# Nanobody mutations against a Xanthomonadales protein

The target is a carboxypeptidase regulatory-like domain-containing protein from a Xanthomonadales bacterium. Its site spans β-strands and neighbouring loops, mixing hydrophobic and charged residues.

Target sequence: MSDPVTGAIRGSVTDTQGEDLPGVTVTLKGLSNSQPTKVVVSDAEGQFRFLGLPPGQYEVIAQMAGFSPFDDRDVYVRIDQTTQVRVVLSPNHME

Starting nanobody: QVQLQESGGGLVQAGSSLRLACAATGSISNIVTMGWYRQAPGKQRGMVAIITSDGGTYYADSVKGRFTISRDNAKNTVYLQMNSLKPEDTATYYCHAAKIVTDGGDTHVGEYWGQGTQVTVSS

Co-folded model of the target and the binder:
Amino acid sequence: MSDPVTGAIRGSVTDTQGEDLPGVTVTLKGLSNSQPTKVVVSDAEGQFRFLGLPPGQYEVIAQMAGFSPFDDRDVYVRIDQTTQVRVVLSPNHME
Amino acid sequence: QVQLQESGGGLVQAGSSLRLACAATGSISNIVTMGWYRQAPGKQRGMVAIITSDGGTYYADSVKGRFTISRDNAKNTVYLQMNSLKPEDTATYYCHAAKIVTDGGDTHVGEYWGQGTQVTVSS
């Protein structure tokens, strides 16, 4: 039996053309609980994971220099489930 | 603090090659990405290539197949091999690093930039 009190988030990061983006920093903040902020980095296939999360509402922020940041405050984690987050980053070519 | 020092820029003719280097010094633990960005006059700074600590790479479409990013962990140095250079590659090239920083239980991302090295490609 798994530990029944946690869930997970997994996700993917691409650019606007669908190319996987490695090296994107992904910050996780608990909005409905006291979880410390966590940071992971997308892997060579643009994937990221946060494991062992208490259930609740979370904010996911993805950042890479040269791109506009992604920010989703409506990420919900439920016990024994993995929530999926799809991140698309747009270049910030404005100057 | 992380200090980034670029080298290897210069003036070359179209079709030539150059190799840029970026040495990282200072508090270099927990660097998760290093990469190269470039800015031509009148344009915004754009990503050229990145390399992650686990070896993943990503390239701008305009440089795929011509540029290669690599890392020497013993020297804490990242390289950009630039082959088949074109006049449109003319720009100031900046080294960038992202580092995970934990202060008193708070974790965030620090970003660091070098001062830039000029690459000029003439026809």

Numbering is sequential along each chain, not an antibody scheme. Every structure and outcome here is computed, and none has been tested experimentally. Each design mutates the best design so far, initially the starting nanobody, and is compared with it.

## E111D

The binder's Glu111, in CDR3, grazes target Ala65. Does the E111D variant retain less affinity?

Prediction: No, it retains about the same. Asp111 brushes target Gln63, and binder Thr33 gains contact with target Val41. Side-chain length seems unimportant at this peripheral position.

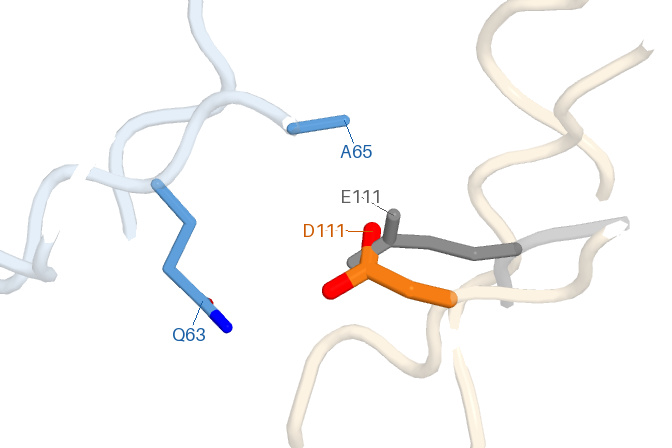
E111D with target Gln63 and Ala65, showing the old side chain in gray, the new one in orange and target residues in blue. The close-ups each come from a single predicted structure, whose polar contacts are dashed; the text goes by what most predictions agree on, which may be fewer bonds.

## E111R

Would reversing the charge of binder Glu111, at the edge of target Ala65, help or hurt the interaction?

Prediction: Hurt, badly. No reliable binding pose emerges. Positive charge may be unwelcome here, though the original slight contact does not explain so large a loss.

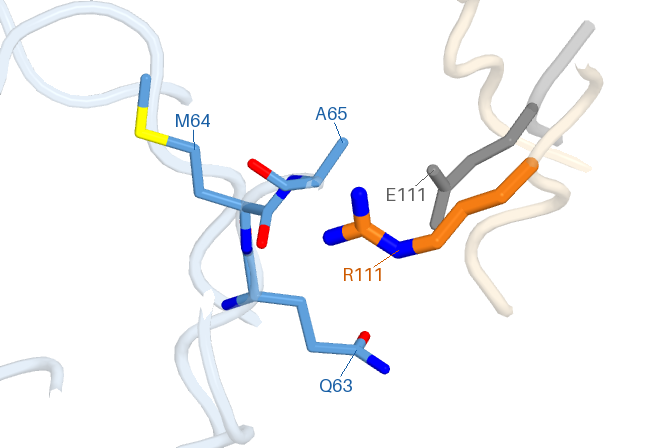
E111R with target Gln63, Met64 and Ala65.

## T52Q

The binder's Thr52, in CDR2, rests against target Pro22. How does T52Q affect affinity?

Prediction: Affinity decreases. Gln52 reaches target Gly23 and Val41 and hydrogen-bonds to the Ser42 backbone, but leaves Pro22. The compact fit on proline is probably worth more than these additions.

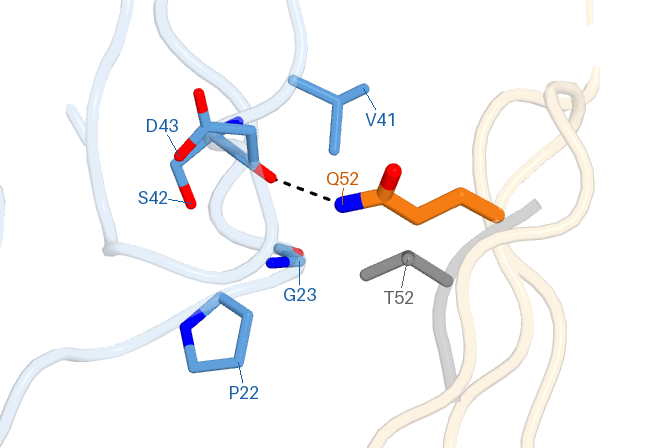
T52Q with target Pro22, Gly23, Val41 and Ser42.

## E111Y

Tyrosine puts an uncharged ring where binder Glu111 skims target Ala65. Is affinity lower with E111Y?

Prediction: No, it is about the same. Tyr111 lightly touches target Thr25 and Gln63, while binder Trp113 loses contact with Ala65. Negative charge is apparently dispensable here.

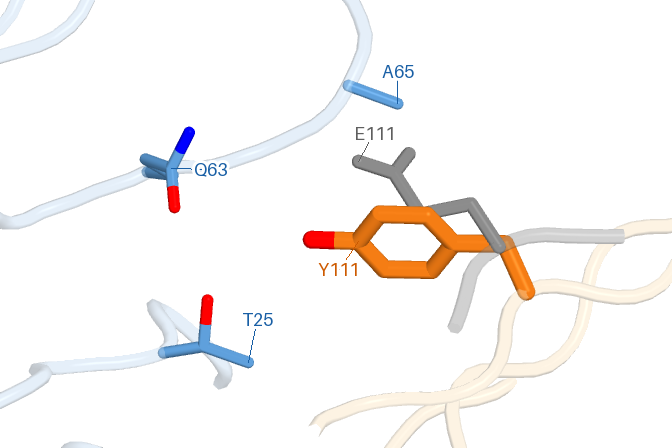
E111Y with target Thr25, Gln63 and Ala65.

## Y58N

The binder's Tyr58, in CDR2, hydrogen-bonds to target Asp15 and lies against Glu19, Leu21 and Pro22. Would Y58N help or hurt?

Prediction: Hurt. Asn58 keeps only the Pro22 contact, probably because it is too short and polar to cover this loop.

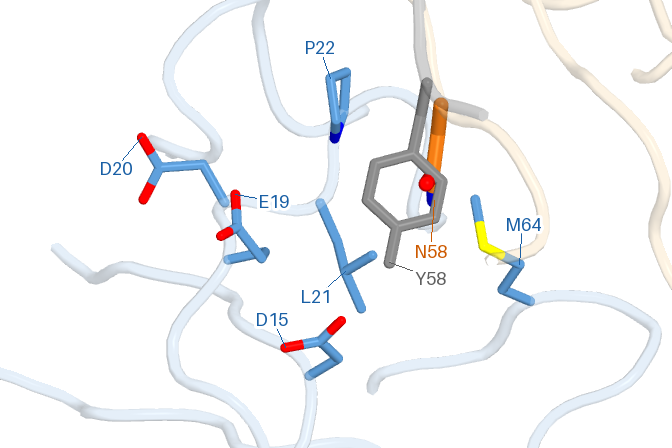
Y58N with target Asp15, Glu19, Leu21 and Pro22.

## I100D

The binder's Ile100, in CDR3, sits against target Val39. What does I100D do to affinity?

Prediction: Affinity decreases sharply, and no dependable pose is found. A carboxylate against valine would likely shed water without gaining a polar partner.

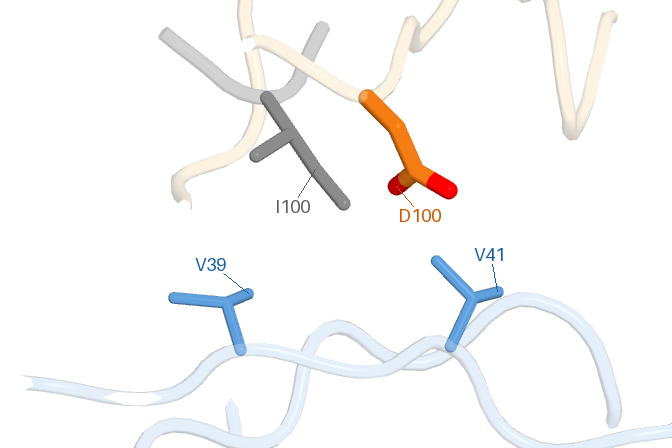
I100D with target Val39 and Val41.

## Y58W

Binder Tyr58 spans target Glu19, Leu21 and Pro22 and bonds to Asp15. Does the larger ring of Y58W leave less affinity?

Prediction: No, about the same remains. Trp58 keeps Pro22 and trades the other contacts for target Asp43 and Ala44, while binder Thr33 meets target Val41. The new packing may offset the lost hydrogen bond.

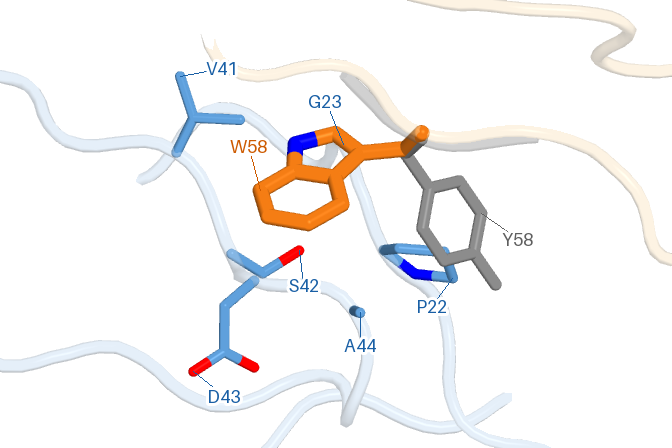
Y58W with target Pro22, Asp43 and Ala44, the old binder overlaid on the new pose.

## Y58M

Methionine lacks the hydroxyl that links binder Tyr58 to target Asp15 and the ring that covers Pro22 and its neighbours. Would Y58M help or hurt?

Prediction: Neither, really. Met58 contacts only Pro22, as Asn58 does, so contacts alone do not explain their different outcomes. Its long, flexible, nonpolar chain may fit the proline better.

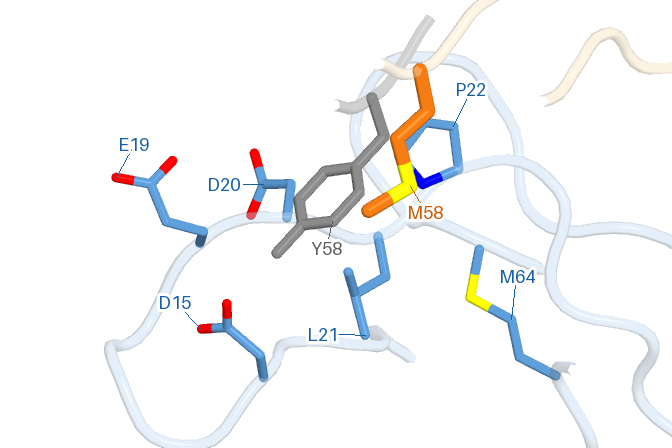
Y58M with target Asp15, Glu19, Leu21 and Pro22.

## I50A

The binder's Ile50, in CDR2, presses against target Met64. How does trimming it to alanine affect affinity?

Prediction: Affinity decreases greatly. The binder adopts a different pose, with Ala50 just grazing target Val41. Isoleucine's hydrophobic bulk probably anchors the original orientation.

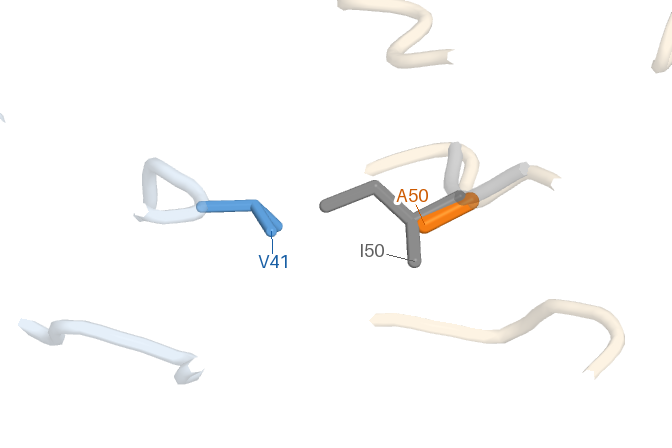
I50A with target Val41, the old binder overlaid on the new pose.

## H96V

The binder's His96, in CDR3, leans on target Ala65. Does the H96V variant retain less affinity?

Prediction: No, it holds about as much. Val96 hardly reaches Ala65, but contacts elsewhere may compensate. Binder Thr33 and Tyr58 meet target Val41 and Ala44 respectively, and the backbone of binder Val109 hydrogen-bonds to target Gln63.

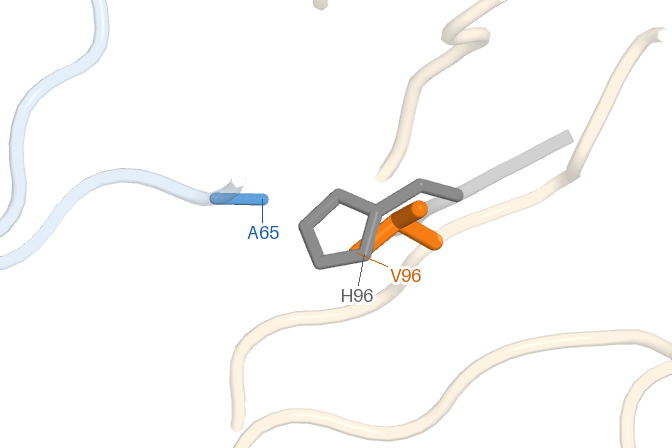
H96V with target Ala65.

## T107Y

The binder's Thr107, in CDR3, rests on target Val39. Would T107Y help or hurt?

Prediction: Neither, really. Tyr107 lies along target Lys38 and Val39 and forms a backbone-to-backbone hydrogen bond with Thr37. There seems to be room for a ring, but extra contact brings no clear benefit.

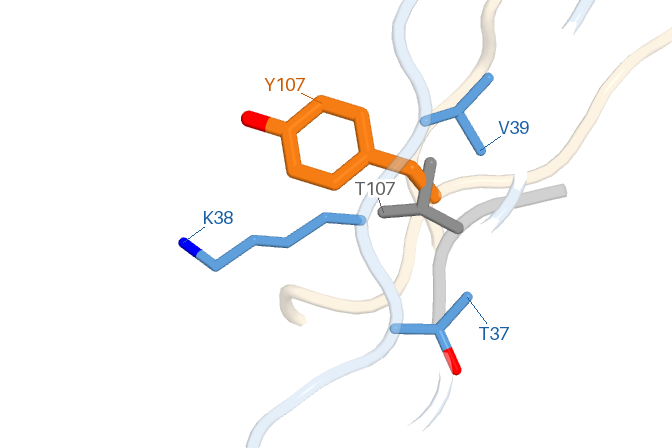
T107Y with target Thr37, Lys38 and Val39.

## T107R

Arginine brings positive charge to where binder Thr107 meets target Val39. What is the effect of T107R on affinity?

Prediction: Affinity decreases. Arg107 only skims target Thr37 and Val39, possibly because nearby Lys38 on the target repels it.

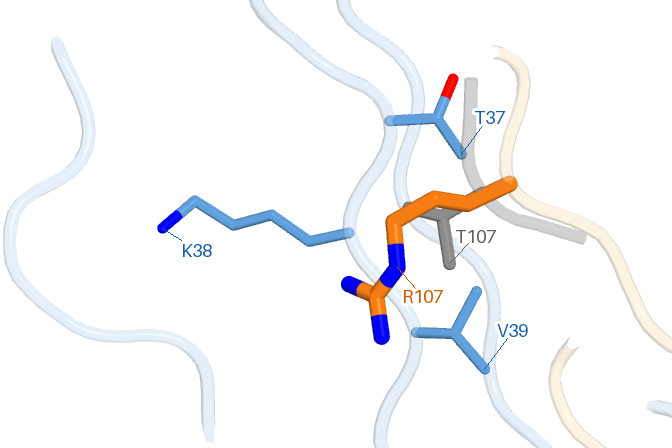
T107R with target Thr37, Lys38 and Val39.

## Y58D

Binder Tyr58 bonds to target Asp15 and covers Glu19, Leu21 and Pro22. Is affinity lower with Y58D?

Prediction: Yes, far lower, with no convincing pose. Aspartate is as short as asparagine, and its charge probably also repels the target's Asp15 and Glu19.

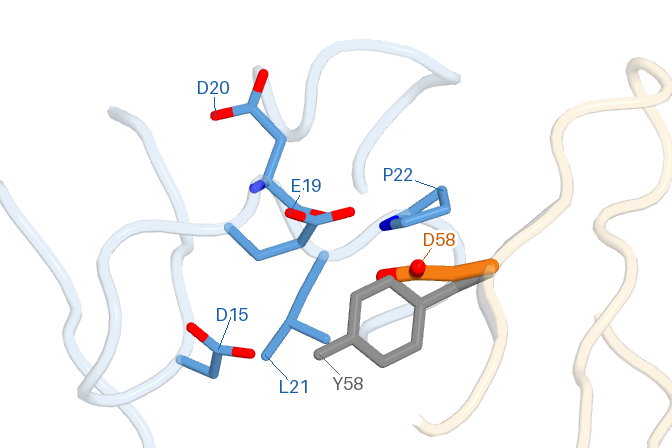
Y58D with target Asp15, Glu19, Leu21 and Pro22, the variant overlaid on the earlier design's pose.

## V109Y

The binder's Val109, in CDR3, nestles against target Thr25. Would V109Y help or hurt?

Prediction: Hurt, severely. The pose shifts, and Tyr109 lands on target Gln63 and Pro69. The ring is probably too large for valine's spot.

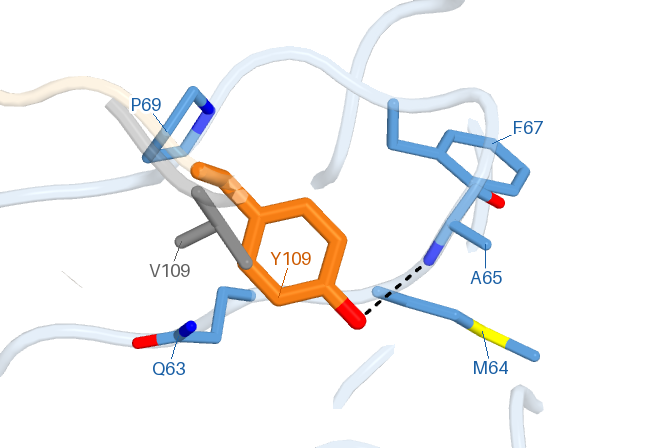
V109Y with target Gln63 and Pro69, the old binder overlaid on the new pose.

## G56A

The binder's Gly56, in CDR2, brushes target Pro22 and Ala44. How does G56A affect affinity?

Prediction: Affinity increases greatly, and this becomes the best design so far, the first mutation carried forward. Ala56 makes no consistent target contact. Elsewhere, binder Thr33 and Tyr58 meet target Val41 and Gly23 respectively, and binder Gln44 hydrogen-bonds to the backbone of target Asn92. Alanine restricts backbone motion more than glycine, so it may act indirectly by steadying CDR2.

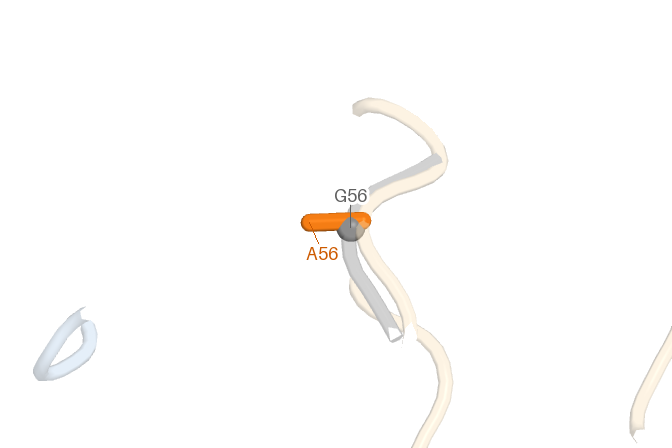
G56A with the old binder overlaid on the new pose and no target residue near enough to draw.

## T107E

In the G56A design, binder Thr107 touches target Thr37, and its backbone hydrogen-bonds to target Lys29. Does the T107E variant retain less affinity?

Prediction: No, it holds more, and T107E is carried forward with G56A. Glu107 lies along target Lys38 and Val39, pairs backbones with Thr37 and hydrogen-bonds to the Val39 backbone. Tyr107 makes similar contacts without a gain in the starting design, so the extra hydrogen bond or negative charge near Lys38 may matter.

The pose also shifts. Binder Val32 meets target Val41, binder Thr33 moves from Val41 to Gly23, and binder Tyr37 bonds to the backbone of target Ala65. Binder Gln44 loses its bond to target Asn92, and binder Met47 leaves target Met64.

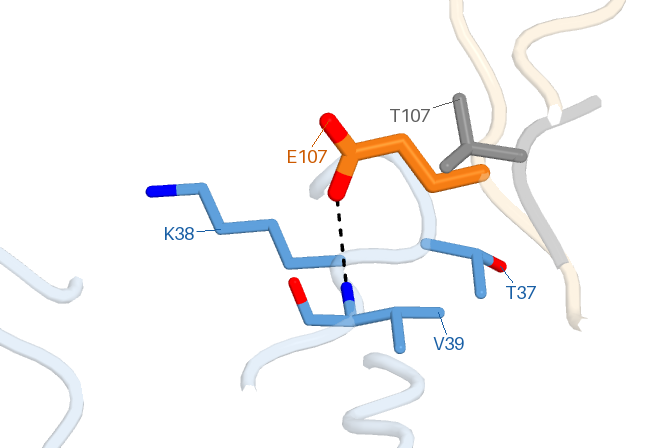
T107E with target Thr37, Lys38 and Val39, the old binder overlaid on the new pose.

## Y58L

In the double mutant, binder Tyr58 bonds to target Asp15 and also covers Glu19, Leu21 and Pro22. Would Y58L help or hurt?

Prediction: Hurt, badly. The binder takes a different pose, with Leu58 against target Pro22, Asp43 and Ala44. Hydrophobicity alone seems insufficient. Leucine may lack the reach of methionine or an aromatic ring, although those are tested in a different background.

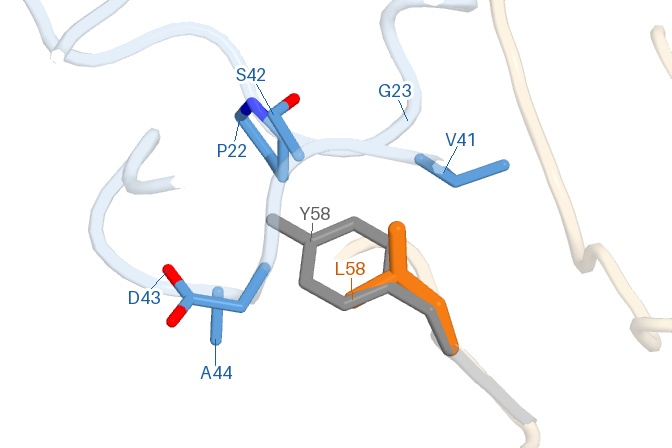
Y58L with target Pro22, Asp43 and Ala44, the old binder overlaid on the new pose.

## I100D with G56A and T107E

Binder Ile100 still sits on target Val39 in the double mutant. What does I100D do to affinity here?

Prediction: Affinity decreases sharply. Asp100 makes only glancing contact with target Val39 and Val41. In both backgrounds, charge appears to suit this hydrophobic patch poorly.

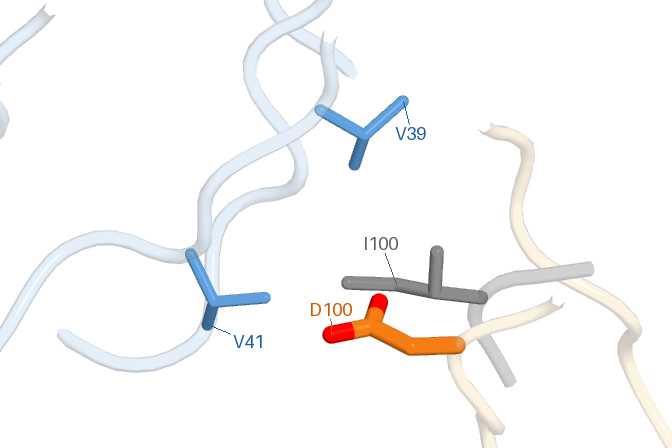
I100D in the double mutant, with target Val39 and Val41.

## What the target wants

The best design overall combines G56A and T107E and is predicted to bind far better than the start. In its confidently modelled interface, binder Ala56 does rest against target Pro22 and Ala44.

Final nanobody: QVQLQESGGGLVQAGSSLRLACAATGSISNIVTMGWYRQAPGKQRGMVAIITSDGATYYADSVKGRFTISRDNAKNTVYLQMNSLKPEDTATYYCHAAKIVTDGGDEHVGEYWGQGTQVTVSS

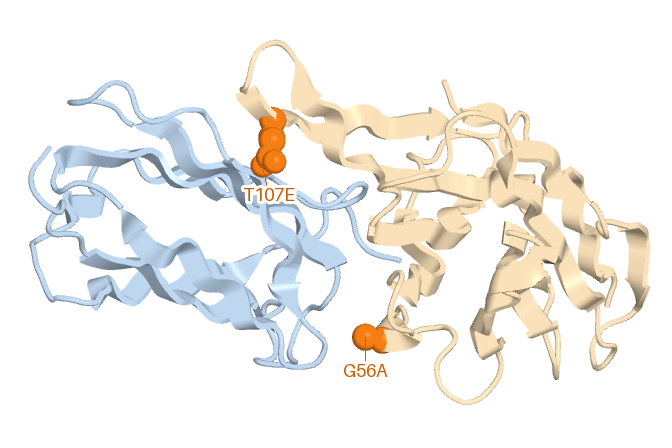
The final complex, with the target pale blue, the binder pale orange and the mutated side chains as orange spheres.

The predictions favor hydrophobic anchors, with binder Ile50 on target Pro22 and Met64 and binder Ile100 on target Val39. They favor compact side chains at binder positions 52 and 109, against target Pro22 and Thr25. Binder position 58 suits tyrosine, with tryptophan or methionine tolerated in the starting design. The gains come from alanine at binder position 56 and glutamate at 107, beside the target's Thr37 to Val39 stretch.

The changes to avoid in the binder are shrinking Ile50, enlarging Thr52 or Val109, placing aspartate at 100, using asparagine, aspartate or leucine at 58, and putting arginine at 107 or 111. Added contacts alone are a poor guide to predicted affinity.